Designing a minibinder for an SH3b domain-containing protein

The target is an SH3b domain-containing protein from Betaproteobacteria.

Target sequence: MNWKNTTRQTLGTTVLCLAALAATAASAATQQMVSVKGSTLNMRSGPGTHTEVLWELKRGYPLKVLARKGRWLQVIDFEKDRGWVARSLTGSTPHHVVKSRVANMRSGPGTQHRIVGKVEYGEVLRTREKRADWVRVERDSGKIGWIAKRLLWGW

Starting binder: QKLSDKAIRRLKRVLKRLRRQLDVFDEEMSASSSDEDAESEDDAESEASSQKQFQAAKSAYLSMKKILASQ

Predicted structure:
Amino acid sequence: MNWKNTTRQTLGTTVLCLAALAATAASAATQQMVSVKGSTLNMRSGPGTHTEVLWELKRGYPLKVLARKGRWLQVIDFEKDRGWVARSLTGSTPHHVVKSRVANMRSGPGTQHRIVGKVEYGEVLRTREKRADWVRVERDSGKIGWIAKRLLWGW
Amino acid sequence: QKLSDKAIRRLKRVLKRLRRQLDVFDEEMSASSSDEDAESEDDAESEASSQKQFQAAKSAYLSMKKILASQ
Repeated sequence: MNWKNTTRQTLGTTVLCLAALAATAASAATQQMVSVKGSTLNMRSGPGTHTEVLWELKRGYPLKVLARKGRWLQVIDFEKDRGWVARSLTGSTPHHVVKSRVANMRSGPGTQHRIVGKVEYGEVLRTREKRADWVRVERDSGKIGWIAKRLLWGW
Repeated sequence: QKLSDKAIRRLKRVLKRLRRQLDVFDEEMSASSSDEDAESEDDAESEASSQKQFQAAKSAYLSMKKILASQ
């Protein structure tokens, strides 16, 4: 049995497995959204409580996960600010944030429905239902309505 | 009269965020101008309110930028 052939097969298999795992992990990390689970969450300059607090985020604030390091998530928000948050203080409850200057909140999914409120840039909303181009949201007051999906950021 | 290093970093972060907010307002004010075919009073009030918000944000931005430049 030729030792060169056996060695080449072993090395080739190992390299392919490592490459496949790396690509899969990177793809999965870029798809996840999380929201602030408690009343507040610090976004920090690095993983660890010793690092500087950049922002204090309020309940429900949506974040996109870029990477994970132990108990810490690297995240990005709708304003393209990056930072690190404690994973245990995040949850999977869907939320949106208003990314337009002002957004009409309507009684149904469509511009033919009457306006029942107006929400402003940066307001965080609980996601209740999604339709093609419309999202049914709930304000902190408990008021529910529909907002055009293009005016929102989150899931 | 001089801000701490921590205060300067915070000011720079706030300034950067405010600049992005102003960019959003500028884009929507331009789009709203090109879409001003609606004649409802709600649209007119929303336009006036948005202009006040824009001017306030711009004034805050310029004031903070001046403070930072003095460091």

All structures and outcomes here are predicted rather than measured, and real binding may differ.

Problem: With the starting binder as the parent, meaning the best design so far, what does R13K+R17M+E28R do?

Solution: The candidate ranks lower and is dropped. It cannot be placed reliably on the target. In the parent, R13 and R17 pair with the target's acidic E52, D77, E79 and D81, while E28 pairs with target R101. Disturbing this charge matching is a plausible cause.

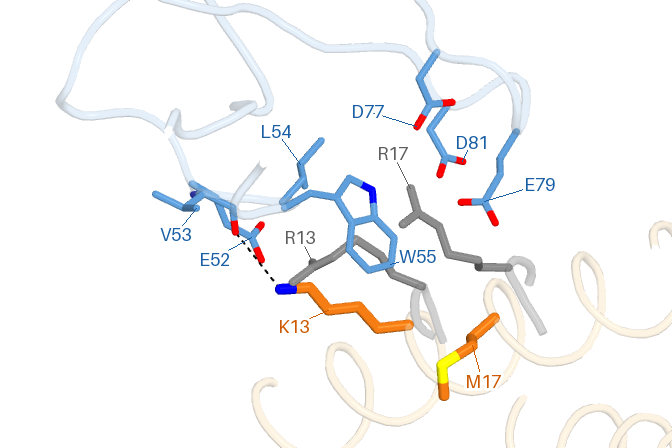
R13K+R17M near target E52, W55, D77, E79 and D81, with old side chains gray, new ones orange and target residues blue. Each close-up shows one of several predicted models, with close polar atoms joined by dashes; a bond that most other predictions lack is treated as absent in the text.

Problem: How does E39P, in the binder's loop, fare?

Solution: It ranks higher and becomes the parent. The glutamate had no lasting contact, whereas proline rests against target V102 and N104 and its backbone hydrogen-bonds to target R101. Proline may steady the loop. Binder D43 also gains a salt bridge to target K118.

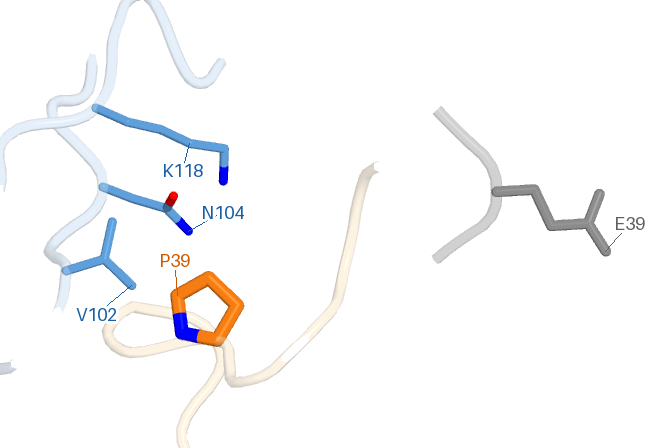
E39P near target V102, N104 and K118, with the old binder overlaid on the new pose.

Problem: What follows from R17Y+D35Q+D43Q?

Solution: The predicted effect is strongly negative, so the parent stays. No dependable pose emerges. The swaps replace an arginine lying against target W55 and neutralize the loop's partners for target R150 and K118; any of these could matter.

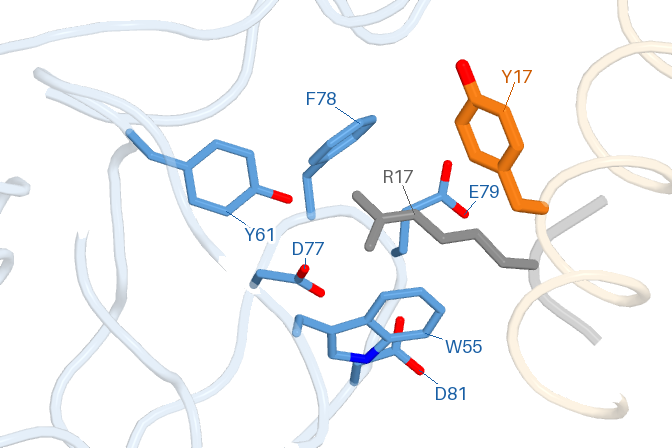
R17Y, overlaid on the parent's pose, near target W55 and E79.

Problem: Does Q21R+M29F, in the first helix, change the ranking?

Solution: It ranks about level and is not kept. Binder R21 still touches target Y121 and adds a salt bridge to target E79, while F29 meets target R101 as methionine did. An extra salt bridge does not guarantee progress.

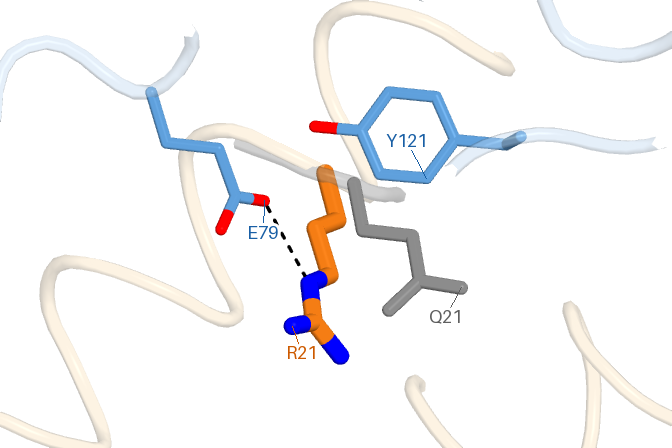
Q21R beside target E79 and Y121.

Problem: What about R17K+Q53I, one swap in each helix?

Solution: This candidate comes out behind in the prediction and is discarded. Its placement is uncertain. The parent's R17 lies against target W55 and E79, and its Q53 only grazes target E120 and Y121, which does not reveal the swap responsible.

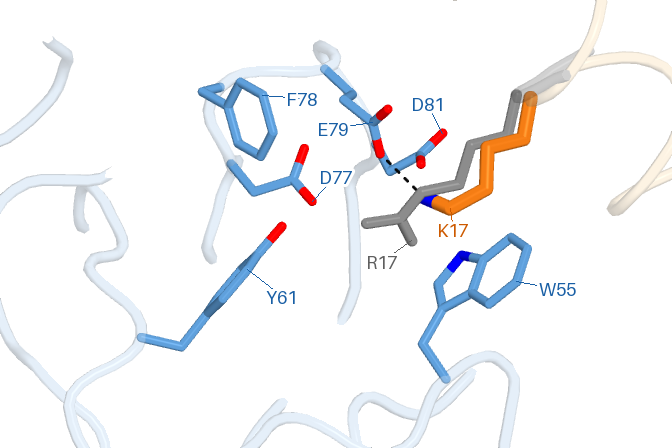
R17K near target W55, D77, E79 and D81.

Problem: How does R10A+R13K+E41Q compare with the parent?

Solution: It ranks far lower and is dropped, with no trustworthy pose. Binder R10 and E41 had little contact, but R13 paired with target E52 and lay against L54 and W55. Losing arginine's broad, flat tip is a reasonable suspect, though that swap is not isolated.

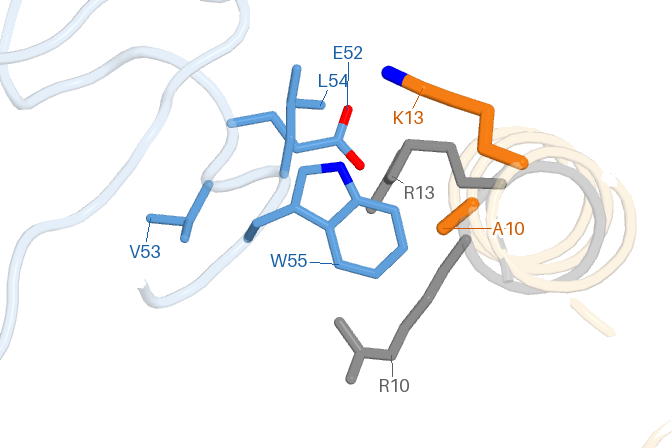
R10A+R13K, overlaid on the parent's pose, near target E52, L54 and W55.

Problem: What is the effect of K6A+F25I in the first helix?

Solution: It is computed to be very unfavorable, and the parent stands. The pose is unresolved. Binder K6 only skimmed target E52, whereas F25 sat against target R101 and Y121, so the shorter, branched isoleucine may be a poor substitute for the ring.

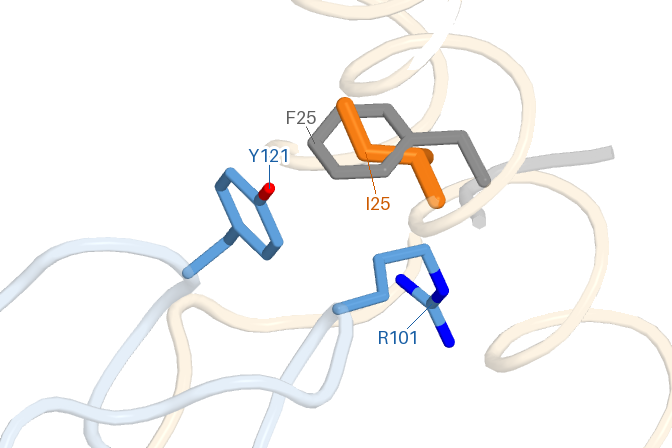
F25I, overlaid on the parent's pose, beside target R101 and Y121.

Problem: Where does R17K+Q21R+A57F land?

Solution: It comes out far ahead in the prediction and is the new parent. Binder K17 stays against target W55 and forms salt bridges to E79 and D81, and binder R21 also pairs with E79. On the second helix, F57 reaches target Y121, where alanine had no steady contact. R17K and Q21R each appeared earlier without a gain, so the combination seems to matter.

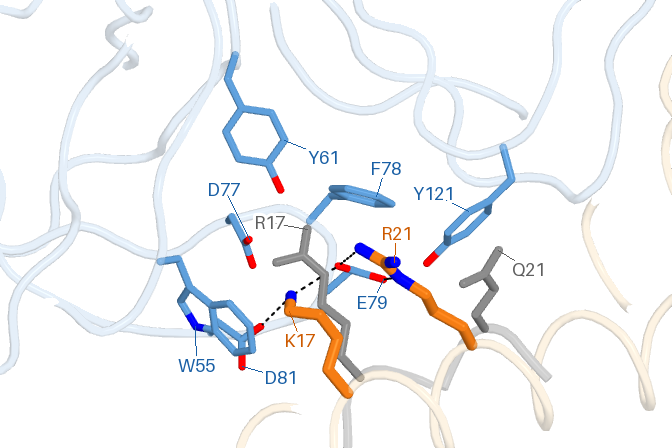
R17K+Q21R among target W55, E79, D81 and Y121.

Problem: What does the loop swap A38Q do?

Solution: The predicted effect is neutral, and the parent is unchanged. Both side chains lean on target L151, so the longer one seems to add little.

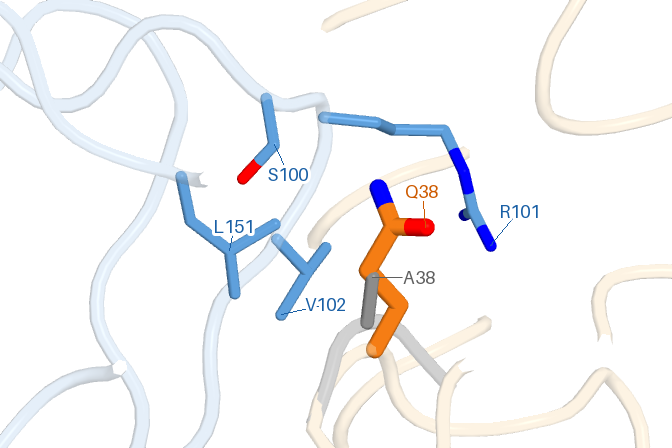
A38Q near target S100, V102 and L151.

Problem: How does E28Q+E36P+S46G fare?

Solution: It ranks higher, and all three swaps carry forward. Binder Q28 keeps a hydrogen bond to the target backbone at R101 and adds one at K99. In the loop, P36 retains a backbone hydrogen bond to target N104, adds one to R106 and touches T111. Binder G46 largely gives up serine's contact with target K118. The added hydrogen bonds may outweigh that loss, but no single swap can be credited.

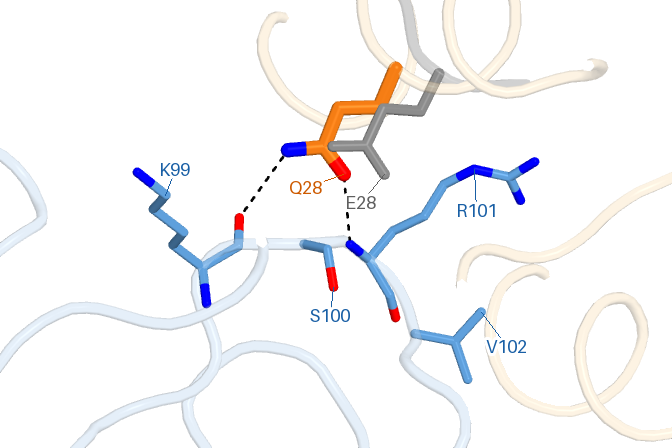
E28Q beside target K99, S100 and R101.

Problem: What happens with K17R+R21Q, which restores two starting residues?

Solution: The candidate ranks far lower and is dropped. Binder R17 pairs with target D77, E79 and D81, while Q21 trades the salt bridge to E79 for a hydrogen bond. Hydrogen bonds to target V53, K99 and R106 vanish elsewhere. The local contacts hardly explain so large a fall, but F57 evidently cannot stand in for the K17 and R21 pair.

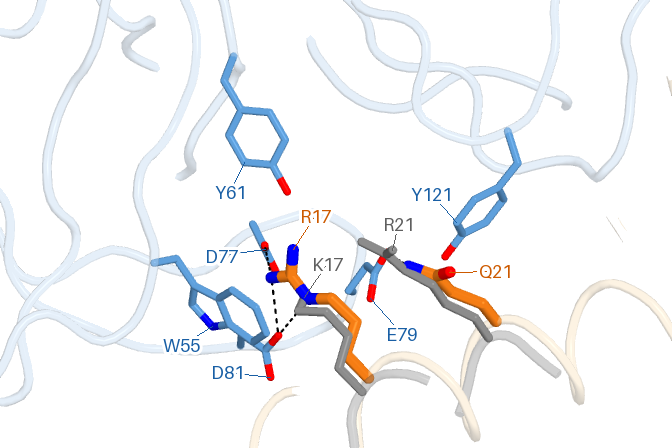
K17R+R21Q near target W55, D77, E79, D81 and Y121.

Problem: What does A38Q do in the current parent, which carries P36?

Solution: It comes out about even and is not adopted. Alanine here only brushes target V102, and glutamine reaches target S100 and L151. Binder P39 loses contact with target R101, however, which may offset the gain.

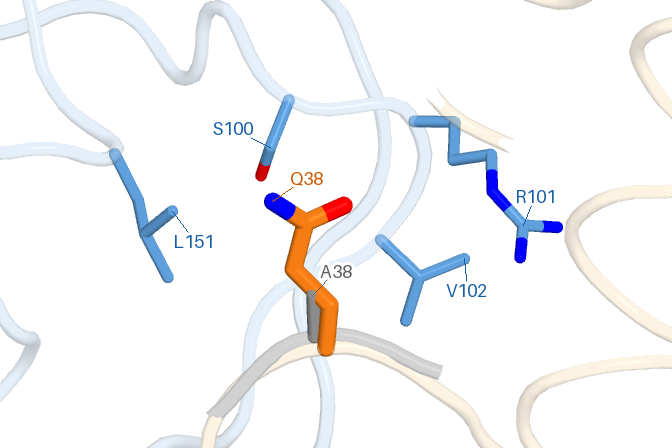
A38Q with target S100, R101, V102 and L151.

Problem: And what of A38Q+S49R?

Solution: The predicted effect is positive, making this the parent. Binder Q38 again meets target S100 and L151. On the second helix, serine's hydrogen bond to target E120 becomes a salt bridge, with arginine lying along target K118 and E120. Since A38Q alone was neutral, the gain points to S49R, whose length and charge appear to suit E120.

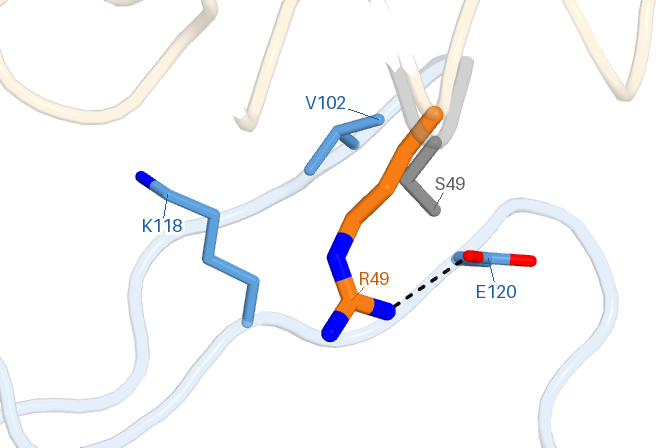
S49R near target V102, K118 and E120.

Problem: How does R21Q+Q28E compare?

Solution: It is computed to be highly unfavorable and is set aside. Binder position 21 loses target E79, and E28 gains a salt bridge to target R101 but lets go of the K99 backbone. The pose shifts, and binder D43 no longer pairs with target K118. One new charge pair apparently cannot repay these losses.

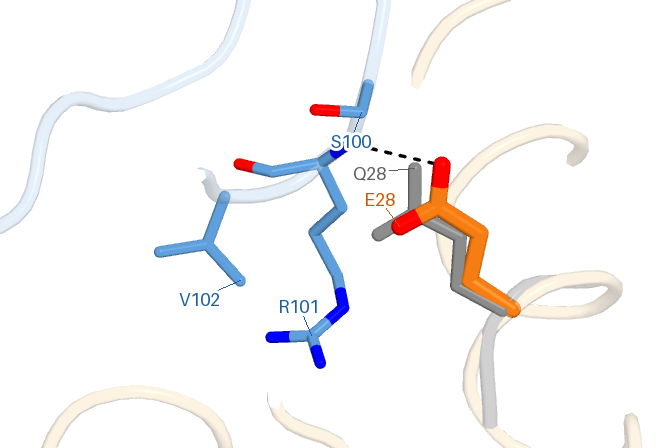
Q28E near target S100, R101 and V102, with the old binder overlaid on the new pose.

Problem: What comes of D43N+E45A, where the loop joins the second helix?

Solution: It ranks lower, so both acids stay. Binder N43 offers target K118 a hydrogen bond in place of a salt bridge, and A45 scarcely reaches it. This lysine probably prefers negative charge nearby.

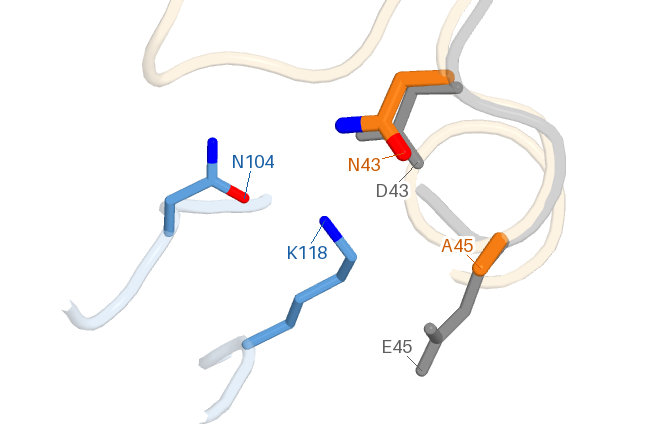
D43N+E45A beside target N104 and K118.

Problem: Does K6R, near the binder's N-terminus, make a difference?

Solution: The ranking is essentially unchanged, and K6 remains. Either side chain only skims target E52, consistent with a peripheral position.

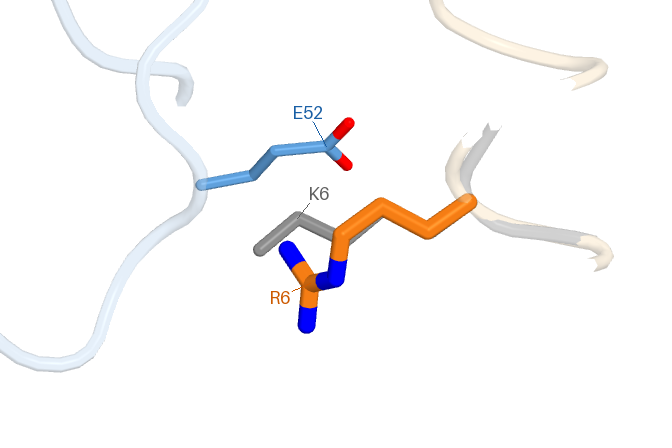
K6R near target E52.

Problem: Where does M29E+Q53N rank?

Solution: It roughly ties with the parent, which is retained. Binder E29 lies against target R101 as methionine did. The shorter N53 gives up hydrogen bonds to the target backbone at R101 and Y121 but finds one to E120, which may compensate.

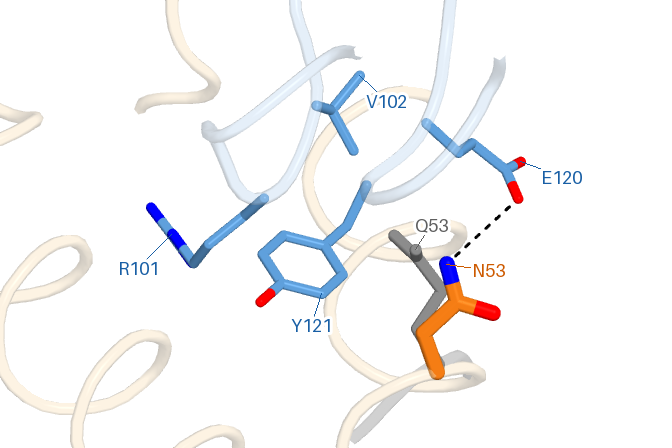
Q53N among target R101, E120 and Y121.

Problem: What does E45N do by itself?

Solution: It comes out behind in the prediction and is not kept. Glutamate rested against target K118, whereas asparagine makes no lasting contact, and binder R49 also slips off K118. As with the candidate containing E45A, lost reach or negative charge could be the reason.

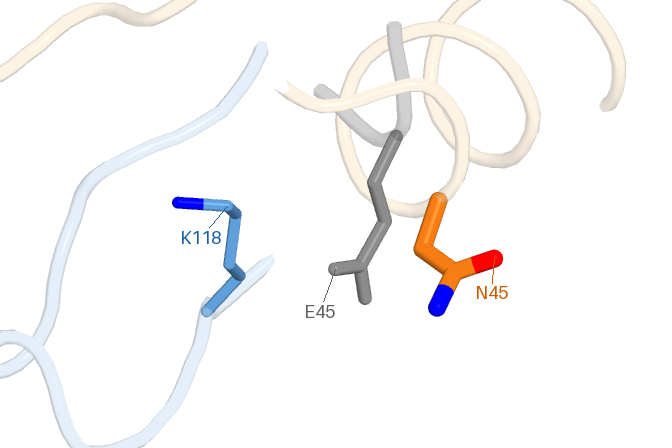
E45N beside target K118.

Problem: How does R9G+K17E+Q53M fare?

Solution: The predicted effect is strongly negative, and the parent stays. No reliable placement is found. Glycine removes a salt-bridge partner for target E52, methionine cannot reproduce glutamine's hydrogen bonds, and binder E17 would face the like charges of target E79 and D81. All three may contribute.

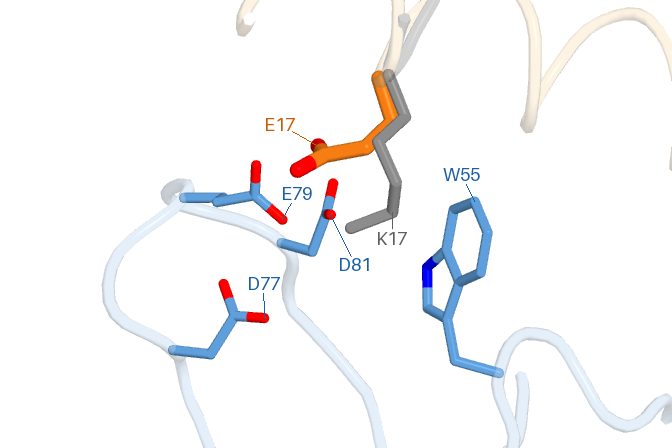
K17E, overlaid on the parent's pose, near target W55, D77, E79 and D81.

The best design overall carries R17K+Q21R+E28Q+E36P+A38Q+E39P+S46G+S49R+A57F. It ranks far higher than the starting binder, and its interface is predicted with confidence.

Final binder: QKLSDKAIRRLKRVLKKLRRRLDVFDEQMSASSSDPDQPSEDDAEGEARSQKQFQAFKSAYLSMKKILASQ

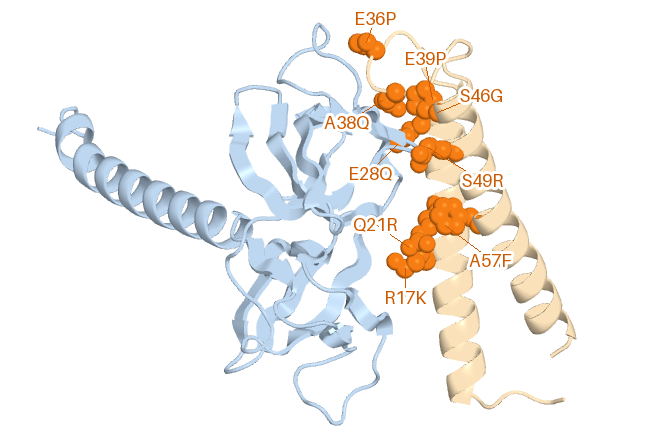
The whole final complex, with the target pale blue, the binder pale orange and side chains that differ from the start as orange spheres.

What does this target want from a binder? The predictions favor a positive face on the first helix: R9 and R13 toward target E52, and K17, R20 and R21 toward target E79 and D81, with binder R13 and K17 also covering target W55. Charge is not the whole story, since the candidates containing R13K lose their pose. Nearby, the favored design sets the rings of F25 and F57 against target Y121 and uses the amides of Q28 and Q53 to hydrogen-bond to the target backbone, although these residues were only varied alongside others.

In the loop and second helix, the clearest predicted preferences are proline at 39 against target V102, glutamate at 45 beside target K118 and arginine at 49 opposite target E120. Binder P36 and the acids D35, D37 and D43, which pair with target R150, R106 and K118 respectively, complete that surface. Binder positions 6, 29 and 38 appear to tolerate some change. The predictions argue against removing positive charge at 17, neutralizing the acids around target K118 and, more tentatively, losing the ring at 25 or placing a nonpolar side chain at 53.